Mutating an antibody Fv against a bacterial ABM domain-containing protein

The target is a bacterial ABM domain-containing protein: MAYTYVWEYLVAPDKVGLFQRGYGPSGEWAELFRRAPGYLRTELHRDLSNPLRFLTVDYWQSRGDWEAFRARFSSEFEELDARGEKLTTRETEIGRFELAE

The starting Fv, numbered sequentially along each of its VH and VL chains, is: VH: DVQLQESGPSLVKPSQTLSLTCSVTGDKISWRGWSWIRKFPGNRLEYMGYVSSSGSTSYNPSLKSRISITRDTSKNQYYLDLNSVTTEDTATYYCANRRLEYWGQGTLVTVSA VL: DIVLTQSPATLSVTPGNSVSLSCRASQSVDFLLHWYQQKSHESPRLLIKAVSSLMSGIPSRFSGSGSGTDFTLSINSVETEDFGMYFCQQSEDDPRTFGGGTKLEIK

Here is the predicted structure of the unmutated complex.
């Protein structure tokens, strides 16, 4: 069952370029995810009303594939997460979703 | 909602090991990093260290090899061991998530002969 | 270690008046400076993240400002429930460190 999760980020004003490069579909996060079976894609969306607010949407073939990724690449995940914390003023998980038909 | 609760002895003798448990509900400890903090008499706070979602640890250098933070993901608990304690380790000990957004209620540990 | 120096150590205020609490860092912490409140017999409570981002459920009379090495927590029109300890905390460098605190008390 397809699995998707959405995160919200408020980004520090002088870090927007770094954030977009790292969190976009060609960035470090997507590059890490592509090493795992079942990763589909990442989207990065900027709020039209607040240029410092972004959403990421990550798509996986299944929740099981995502859980296997987290188990296998936990150190790499944490390294990227720690670097990302220095770019953002707030990170919030909006939710986790499965494909509805 | 995430809740954290410290448990363990309130009195420890010098040279012994102080051992505390943090029980977490409302989240899986394997998905987050988790910290220990202590507050000394006189209101000084010290960040002690954390265990990451991968199980790796980062410790305050002031505690060097005396500190160990471990976890049991099947019980959803993580632990503090502080070796060779002295009266200077008397403090209220808190568990919290790595980003220090959610805290336990704290447990006072007194080190005395 | 990055030392955070809070001043004043104690601040006496009559409810309804406004106050500012200072936190100064020994080296730049960029915007990675956070504020906590701790009332008697309670755990620390995160008020403001990253200088000025007010946490959910925190009254709008609290605000934060500053950057680099100089930071301020402001409370507009102090209420009786605001009395207690206030700590700043930095996450720029390890080990994470806290300020020595400011006690806000009734005048």
């Amino acid at each position: 069952m397809a699995y998707t999760y959405v995160w919200e980020y408020l980004v520090a004003p002088d870090k927007v370029g770094l954030f977009q490069r790292g969190y976009g579909p060609s960035g470090e996060w997507a590059e890490l995810f592509r090493r795992a079976p079942g990763y589909l894609r990442t989207e990065l969306h900027r709020d039209l009303s607040n240029p410092l607010r972004f959403l990421t949407v990550d798509y996986w073939q299944s929740r099981g594939d995502w859980e296997a990724f987290r188990a296998r690449f936990s150190s790499e995940f944490e390294e990227l997460d720690a670097r990302g914390e220095k770019l953002t003023t707030r990170e919030t998980e909006i939710g986790r979703f499965e494909l509805a038909e | 909602d995430v809740q954290l609760q410290e448990s363990g002895p309130s009195l420890v003798k010098p040279s012994q090991t102080l051992s505390l448990t943090c029980s977490v509900t409302g989240d899986k400890i394997s998905w987050r990093g988790w910290s220990w903090i202590r507050k000394f008499p006189g209101n000084r706070l010290e960040y002690m260290g954390y265990v990451s979602s991968s199980g790796s640890t980062s410790y305050n250098p002031s505690l060097k090899s005396r500190i160990s933070i471990t976890r049991d993901t099947s019980k959803n608990q993580y632990y503090l061991d502080l070796n060779s304690v002295t009266t200077e380790d008397t403090a209220t000990y808190y568990c919290a998530n790595r980003r220090l957004e959610y805290w336990g209620q704290g447990t006072l540990v007194t080190v005395s002969a | 270690d990055i030392v955070l120096t809070q001043s004043p150590a104690t601040l006496s205020v009559t409810p309804g008046n406004s106050v500012s609490l200072s936190c100064r860092a020994s080296q730049s912490v960029d915007f990675l400076l956070h504020w906590y409140q701790q009332k008697s017999h309670e755990s620390p409570r995160l008020l403001i993240k990253a200088v000025s981002s007010l946490m959910s459920g925190i009254p709008s009379r609290f605000s934060g400002s500053g950057s680099g090495t100089d930071f301020t927590l402001s409370i507009n029109s102090v209420e009786t429930e605001d009395f207690g300890m206030y700590f700043c905390q930095q996450s720029e460098d390890d080990p994470r460190t806290f300020g020595g605190g400011t006690k806000l008390e009734i005048k």

None of these binders has been made or assayed, so all structures and binding effects are computed rather than measured.

What happens when the framework mutation VL K49F replaces a lysine with phenylalanine? It is predicted to be strongly deleterious. In the starting design, our parent, the lysine forms a salt bridge with target E91, while the variant cannot be placed reliably on the target. An uncharged ring cannot replace that ion pair and may leave the glutamate without a partner.

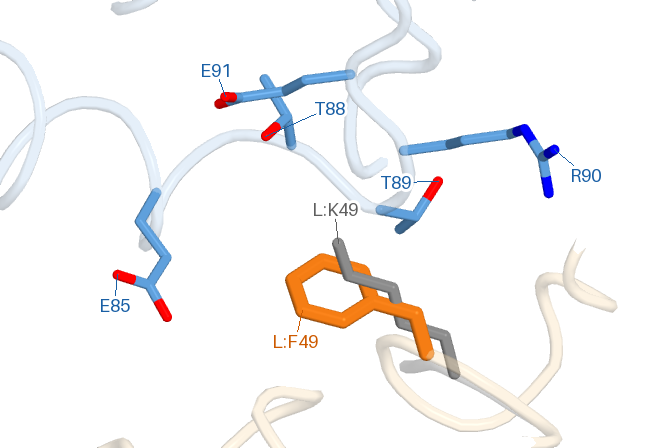
VL K49F near target E85, T89, R90 and E91, with the old side chain in gray, the new one in orange and target residues in blue. Only one of the repeated predictions is pictured each time, with dashes for its possible hydrogen bonds; the text counts only contacts that most of the models share.

How do VH R32N and VH E101R fare together? This variant is expected to be a stronger binder. VH R32, in CDR-H1, sits close to target R96, and the neutral asparagine removes that pairing of positive charges without making a lasting contact of its own. Position 101, in CDR-H3, has no stable contact with either side chain, while VH S54 gains a hydrogen bond to target S75. Relief of repulsion is a plausible reason, but neither mutation can be credited alone. Both enter the parent.

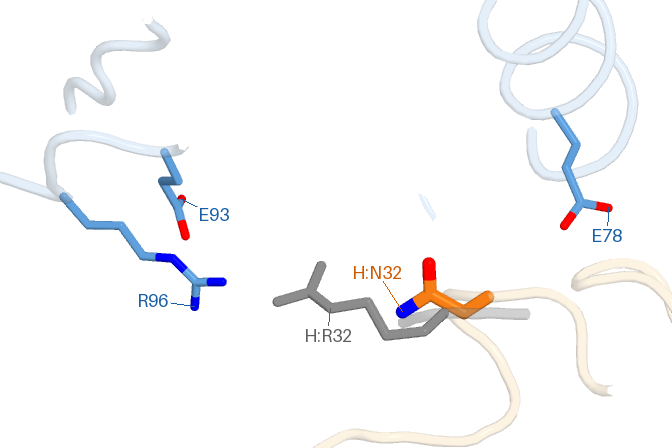
VH R32N with target E78, E93 and R96.

What does removing a CDR-H2 hydroxyl with VH S52A do? The mutation is predicted to be beneficial, and it is carried forward. The serine rests against target E78, which the alanine only grazes. Nearby, the VH S30 backbone gains a hydrogen bond to target S74, VH S53 settles against that same residue, and VH W31 trades contact with target E67 for A71. VH S54 loses its hold on target S75. The gain may come from the loops reseating along this helical surface.

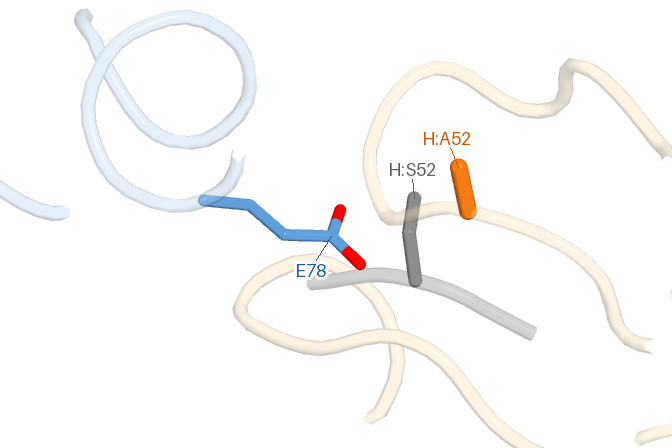
VH S52A beside target E78.

What about VH S54T in CDR-H2 combined with VL D30P in CDR-L1? A much weaker binder is expected, so the parent stays. VH S54 only brushes target S75 and E78, whereas VL D30 forms a salt bridge with target K15, despite lying near the like-charged target D14. The variant yields no dependable binding geometry. Proline removes the charge and constrains the backbone, which could explain the loss, though threonine's added methyl may also contribute.

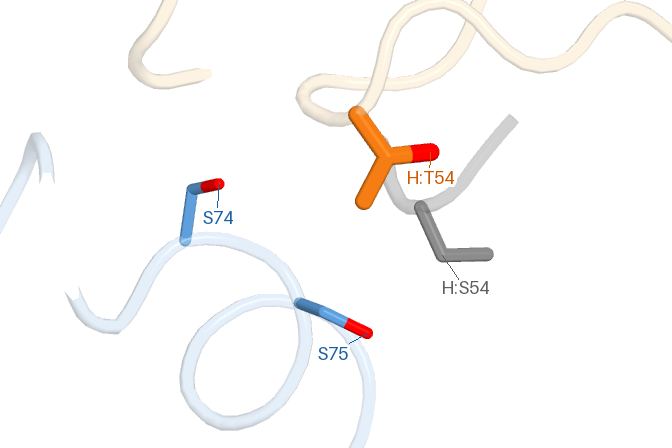
VH S54T with target S74 and S75.

How does VL K49F behave alongside VL R96Y in CDR-L3? The pair is predicted to be strongly deleterious and is dropped. VL R96 makes only glancing contact with target E85, and once again the variant has no trustworthy placement. Two positive charges near target glutamates have become aromatic rings. Since VL K49F is very damaging alone, the tyrosine's own effect is unclear, but it offers no rescue.

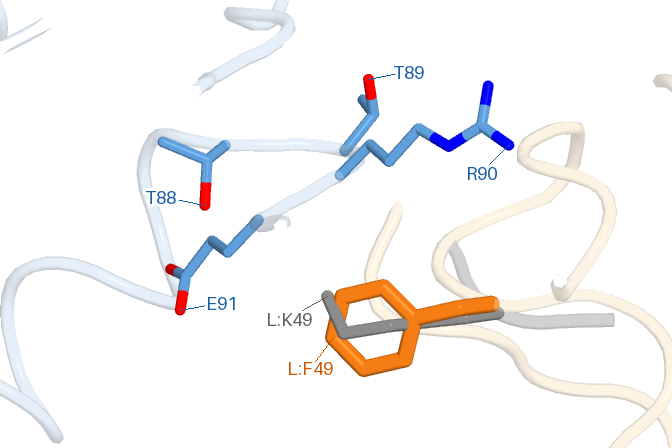
VL K49F with target T88, T89, R90 and E91.

What if VL D30W puts a tryptophan in CDR-L1? The result is expected to be a far weaker binder than the parent. The aspartate that pairs with target K15 is gone, and the modelled complex becomes uncertain. As with proline here, losing the negative charge is a likely factor, although the bulky indole may also fit poorly. The aspartate stays.

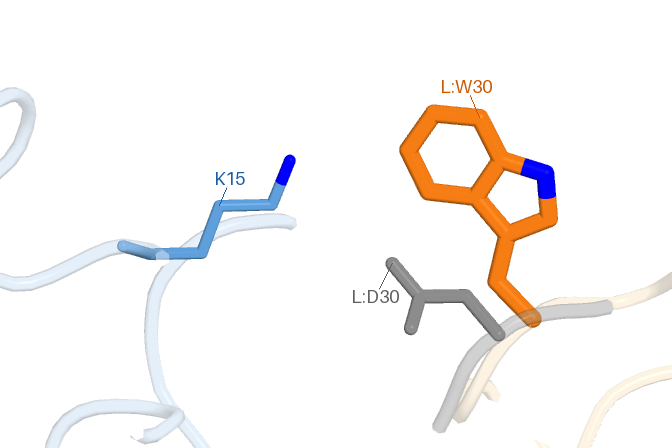
VL D30W beside target K15.

What is the effect of VL F31Q in CDR-L1 with VL S53N in CDR-L2? Together they are predicted to be strongly deleterious, and neither is kept. The phenylalanine lies against target A12, K15 and the stretch from K86 to T89, but glutamine holds none of these contacts. The asparagine preserves serine's hydrogen bond to the target T89 backbone and adds further contact with that residue. Contacts shift elsewhere too, including the loss of backbone hydrogen bonds from VH S30 and G33 to target S74 and E78, respectively. Losing the ring's broad nonpolar surface seems the likelier cause, though the mutations are not separated.

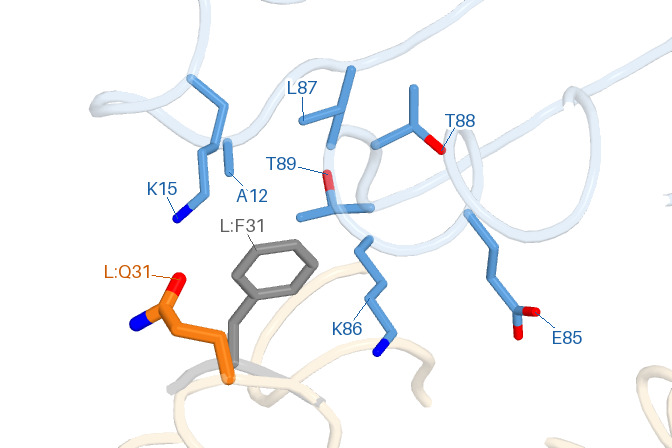
VL F31Q among target A12, K15 and E85 through T89.

How does the interface respond to VH S53A in CDR-H2? This mutation is predicted to be beneficial and joins the parent. Serine's side chain hydrogen bonds to target E78 and the backbone of target S74. Alanine gives up both bonds, yet still nestles against both residues and keeps its backbone hydrogen bond to E78. Perhaps the hydroxyl's bonds do not repay the cost of taking it out of water.

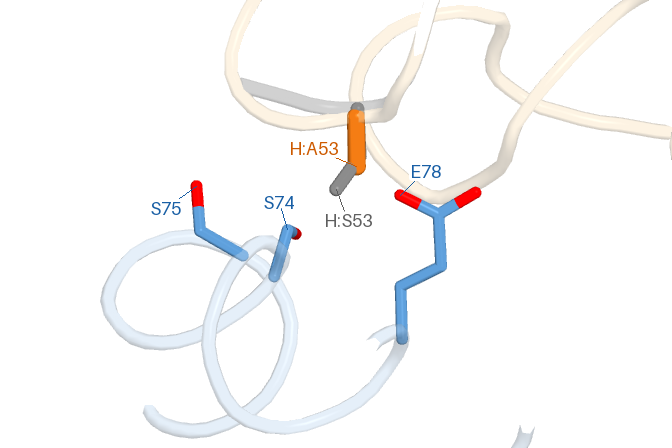
VH S53A with target S74, S75 and E78.

What follows when VH G33N adds a side chain in CDR-H1? The variant is expected to be a much weaker binder, so glycine remains. Its backbone hydrogen bond to target E78 gives way to simple contact by the asparagine, and VH A53 loses both its backbone bond and its packing with E78. The extra atoms probably crowd the glutamate away from the two backbone groups that hold it.

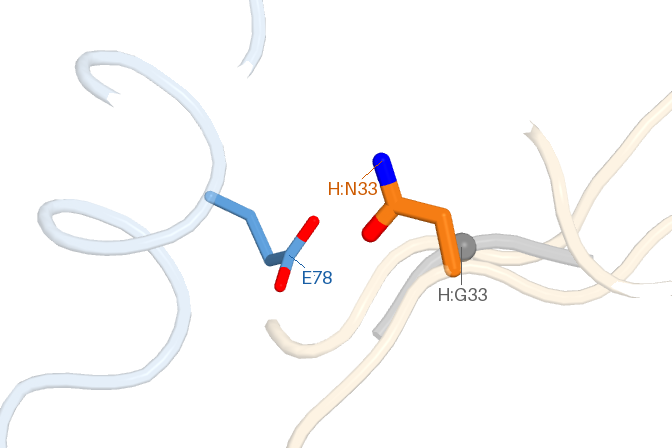
VH G33N beside target E78.

What comes of VL S91D in CDR-L3? It is predicted to be strongly deleterious and is set aside. Serine and aspartate each only skim target K86, so the contacts do not explain the result. One possibility is that a new charge is costly to accommodate at this spot.

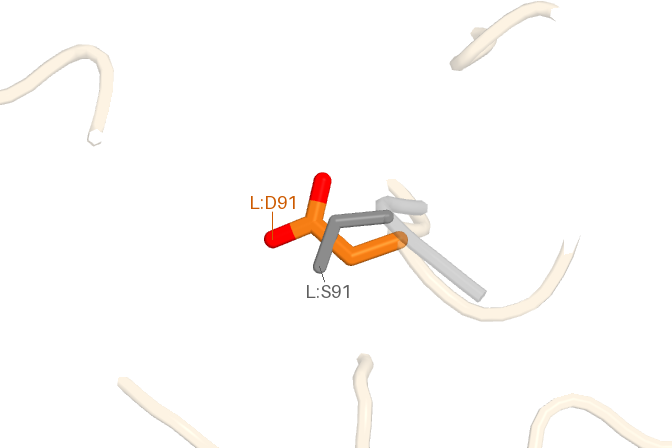
VL S91D, with no target residue close enough to be drawn.

How does lysine compare with arginine in the CDR-H3 mutation VH R99K? The swap is predicted to be neutral, and the parent keeps arginine. Arginine forms salt bridges with target D81, E85 and E91. Lysine retains the first two and still leans on E85, suggesting that the third bridge is dispensable, perhaps because VL K49 also pairs with E91.

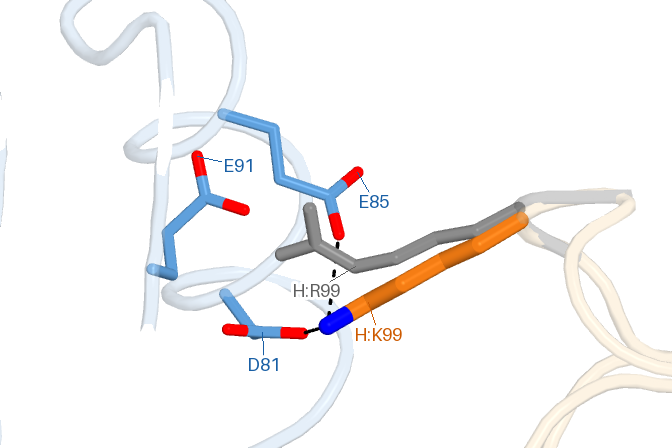
VH R99K with target D81, E85 and E91.

And if VH R99K is combined with VL D30E? Binding is expected to be about the same, and neither mutation is adopted. The lysine behaves as before, while glutamate maintains the salt bridge to target K15. VL F31 loses contact with target T88 at no evident net cost. Set beside proline and tryptophan, this suggests that charge matters more than exact length at VL position 30.

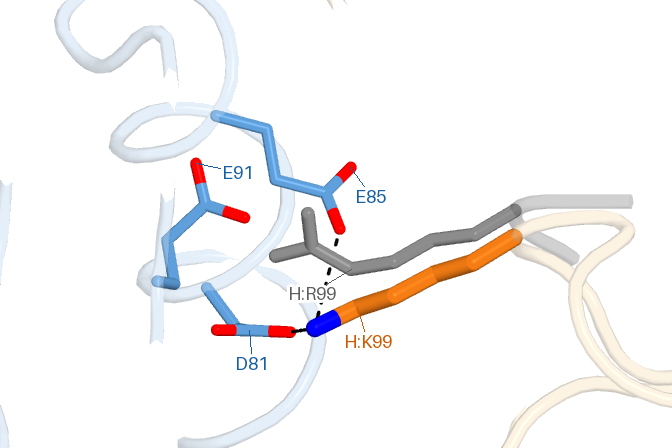
VH R99K in the double variant, shown with target D81, E85 and E91.

Where do VH S54A in CDR-H2 and VH R98S in CDR-H3 lead? They are predicted to be strongly deleterious, leaving the parent unchanged. VH S54 is marginal to the interface, but VH R98 forms salt bridges with target E78, D81 and E85 and lies against target A82. No convincing complex emerges for the variant. Serine has neither the reach nor the charge to serve that acidic helix, making VH R98S the likelier cause, though it is not tried alone.

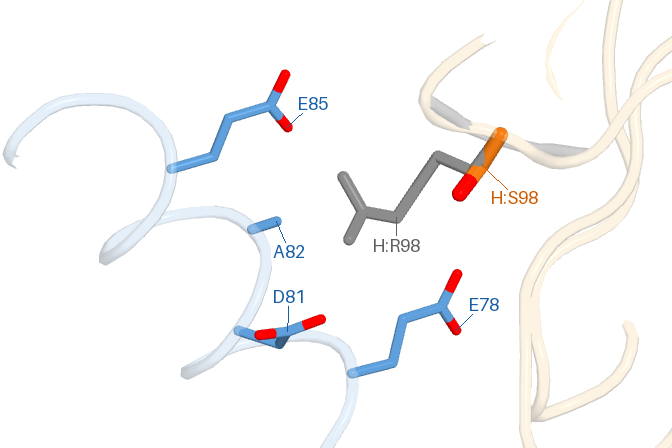
VH R98S with target E78, D81, A82 and E85.

What does the slightly larger side chain of VL V29I do in CDR-L1? Its effect is predicted to be neutral. Neither valine nor isoleucine engages the target consistently, and the loop presumably has room for one more carbon. The parent retains valine.

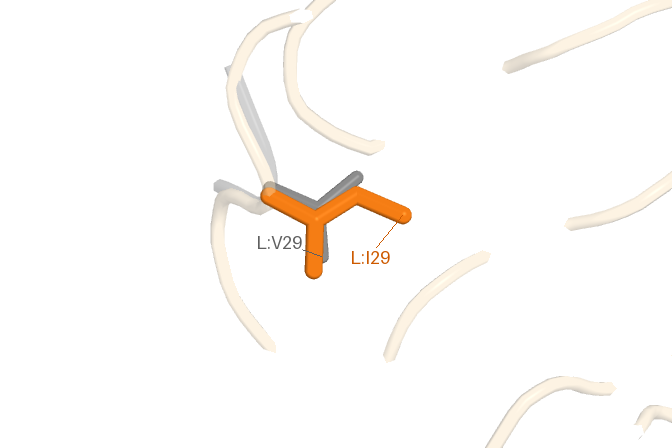
VL V29I, with no target residue near enough to appear.

How does shortening a CDR-L3 side chain with VL E92D play out? The variant is expected to be neither a stronger nor a weaker binder, and it is not carried forward. Both residues hydrogen bond to target K86 through their backbone, which probably explains why length matters little. The backbone bond from VL L54 to target R90 disappears without an apparent net penalty.

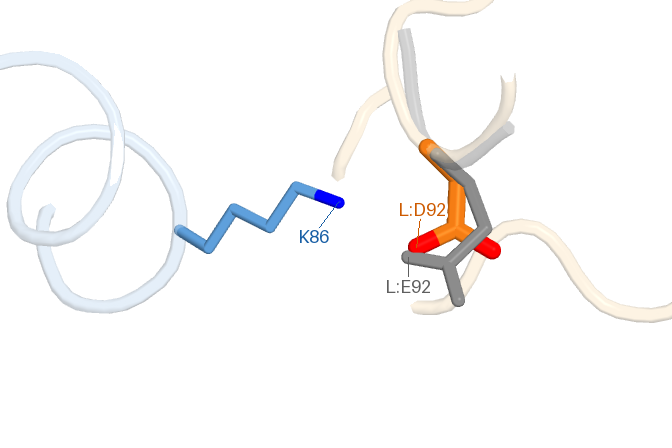
VL E92D beside target K86.

The best design carries VH R32N, S52A, S53A and E101R with VL unchanged, and is expected to be a much stronger binder than the start: VH: DVQLQESGPSLVKPSQTLSLTCSVTGDKISWNGWSWIRKFPGNRLEYMGYVAASGSTSYNPSLKSRISITRDTSKNQYYLDLNSVTTEDTATYYCANRRLRYWGQGTLVTVSA VL: DIVLTQSPATLSVTPGNSVSLSCRASQSVDFLLHWYQQKSHESPRLLIKAVSSLMSGIPSRFSGSGSGTDFTLSINSVETEDFGMYFCQQSEDDPRTFGGGTKLEIK

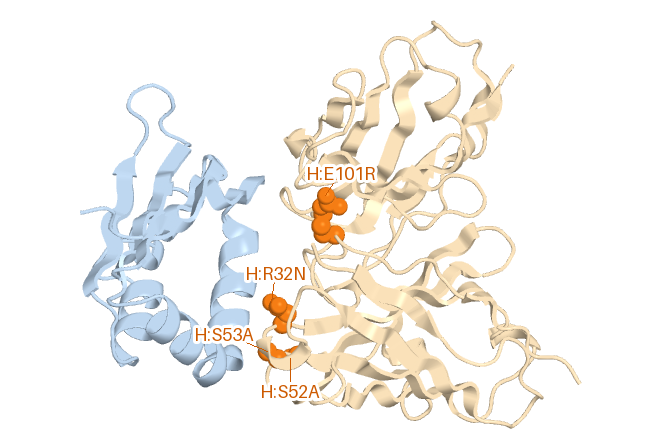
The whole final complex, with the target in pale blue, the binder in pale orange and the side chains that differ from the start as orange spheres.

Against this target, the predictions favor positive side chains facing its acidic E78, D81, E85 and E91. These are arginine at VH 98, arginine or lysine at VH 99, and lysine at VL 49. They also favor an acidic residue at VL 30 for target K15, and the aromatic ring of VL F31 against target A12 and K86 to T89. The evidence for VH R98 and VL F31 rests on paired mutations, as does the case for avoiding a positive charge at VH 32, near target R96.

Around target S74 and E78, the predictions prefer small residues: glycine at VH 33 and alanine at VH 52 and 53, with the backbones of 33 and 53 holding the glutamate and VH W31 lying against target W66, R70 and A71. They argue against crowding that glutamate, replacing salt-bridging residues with aromatic ones, and placing aspartate at VL 91.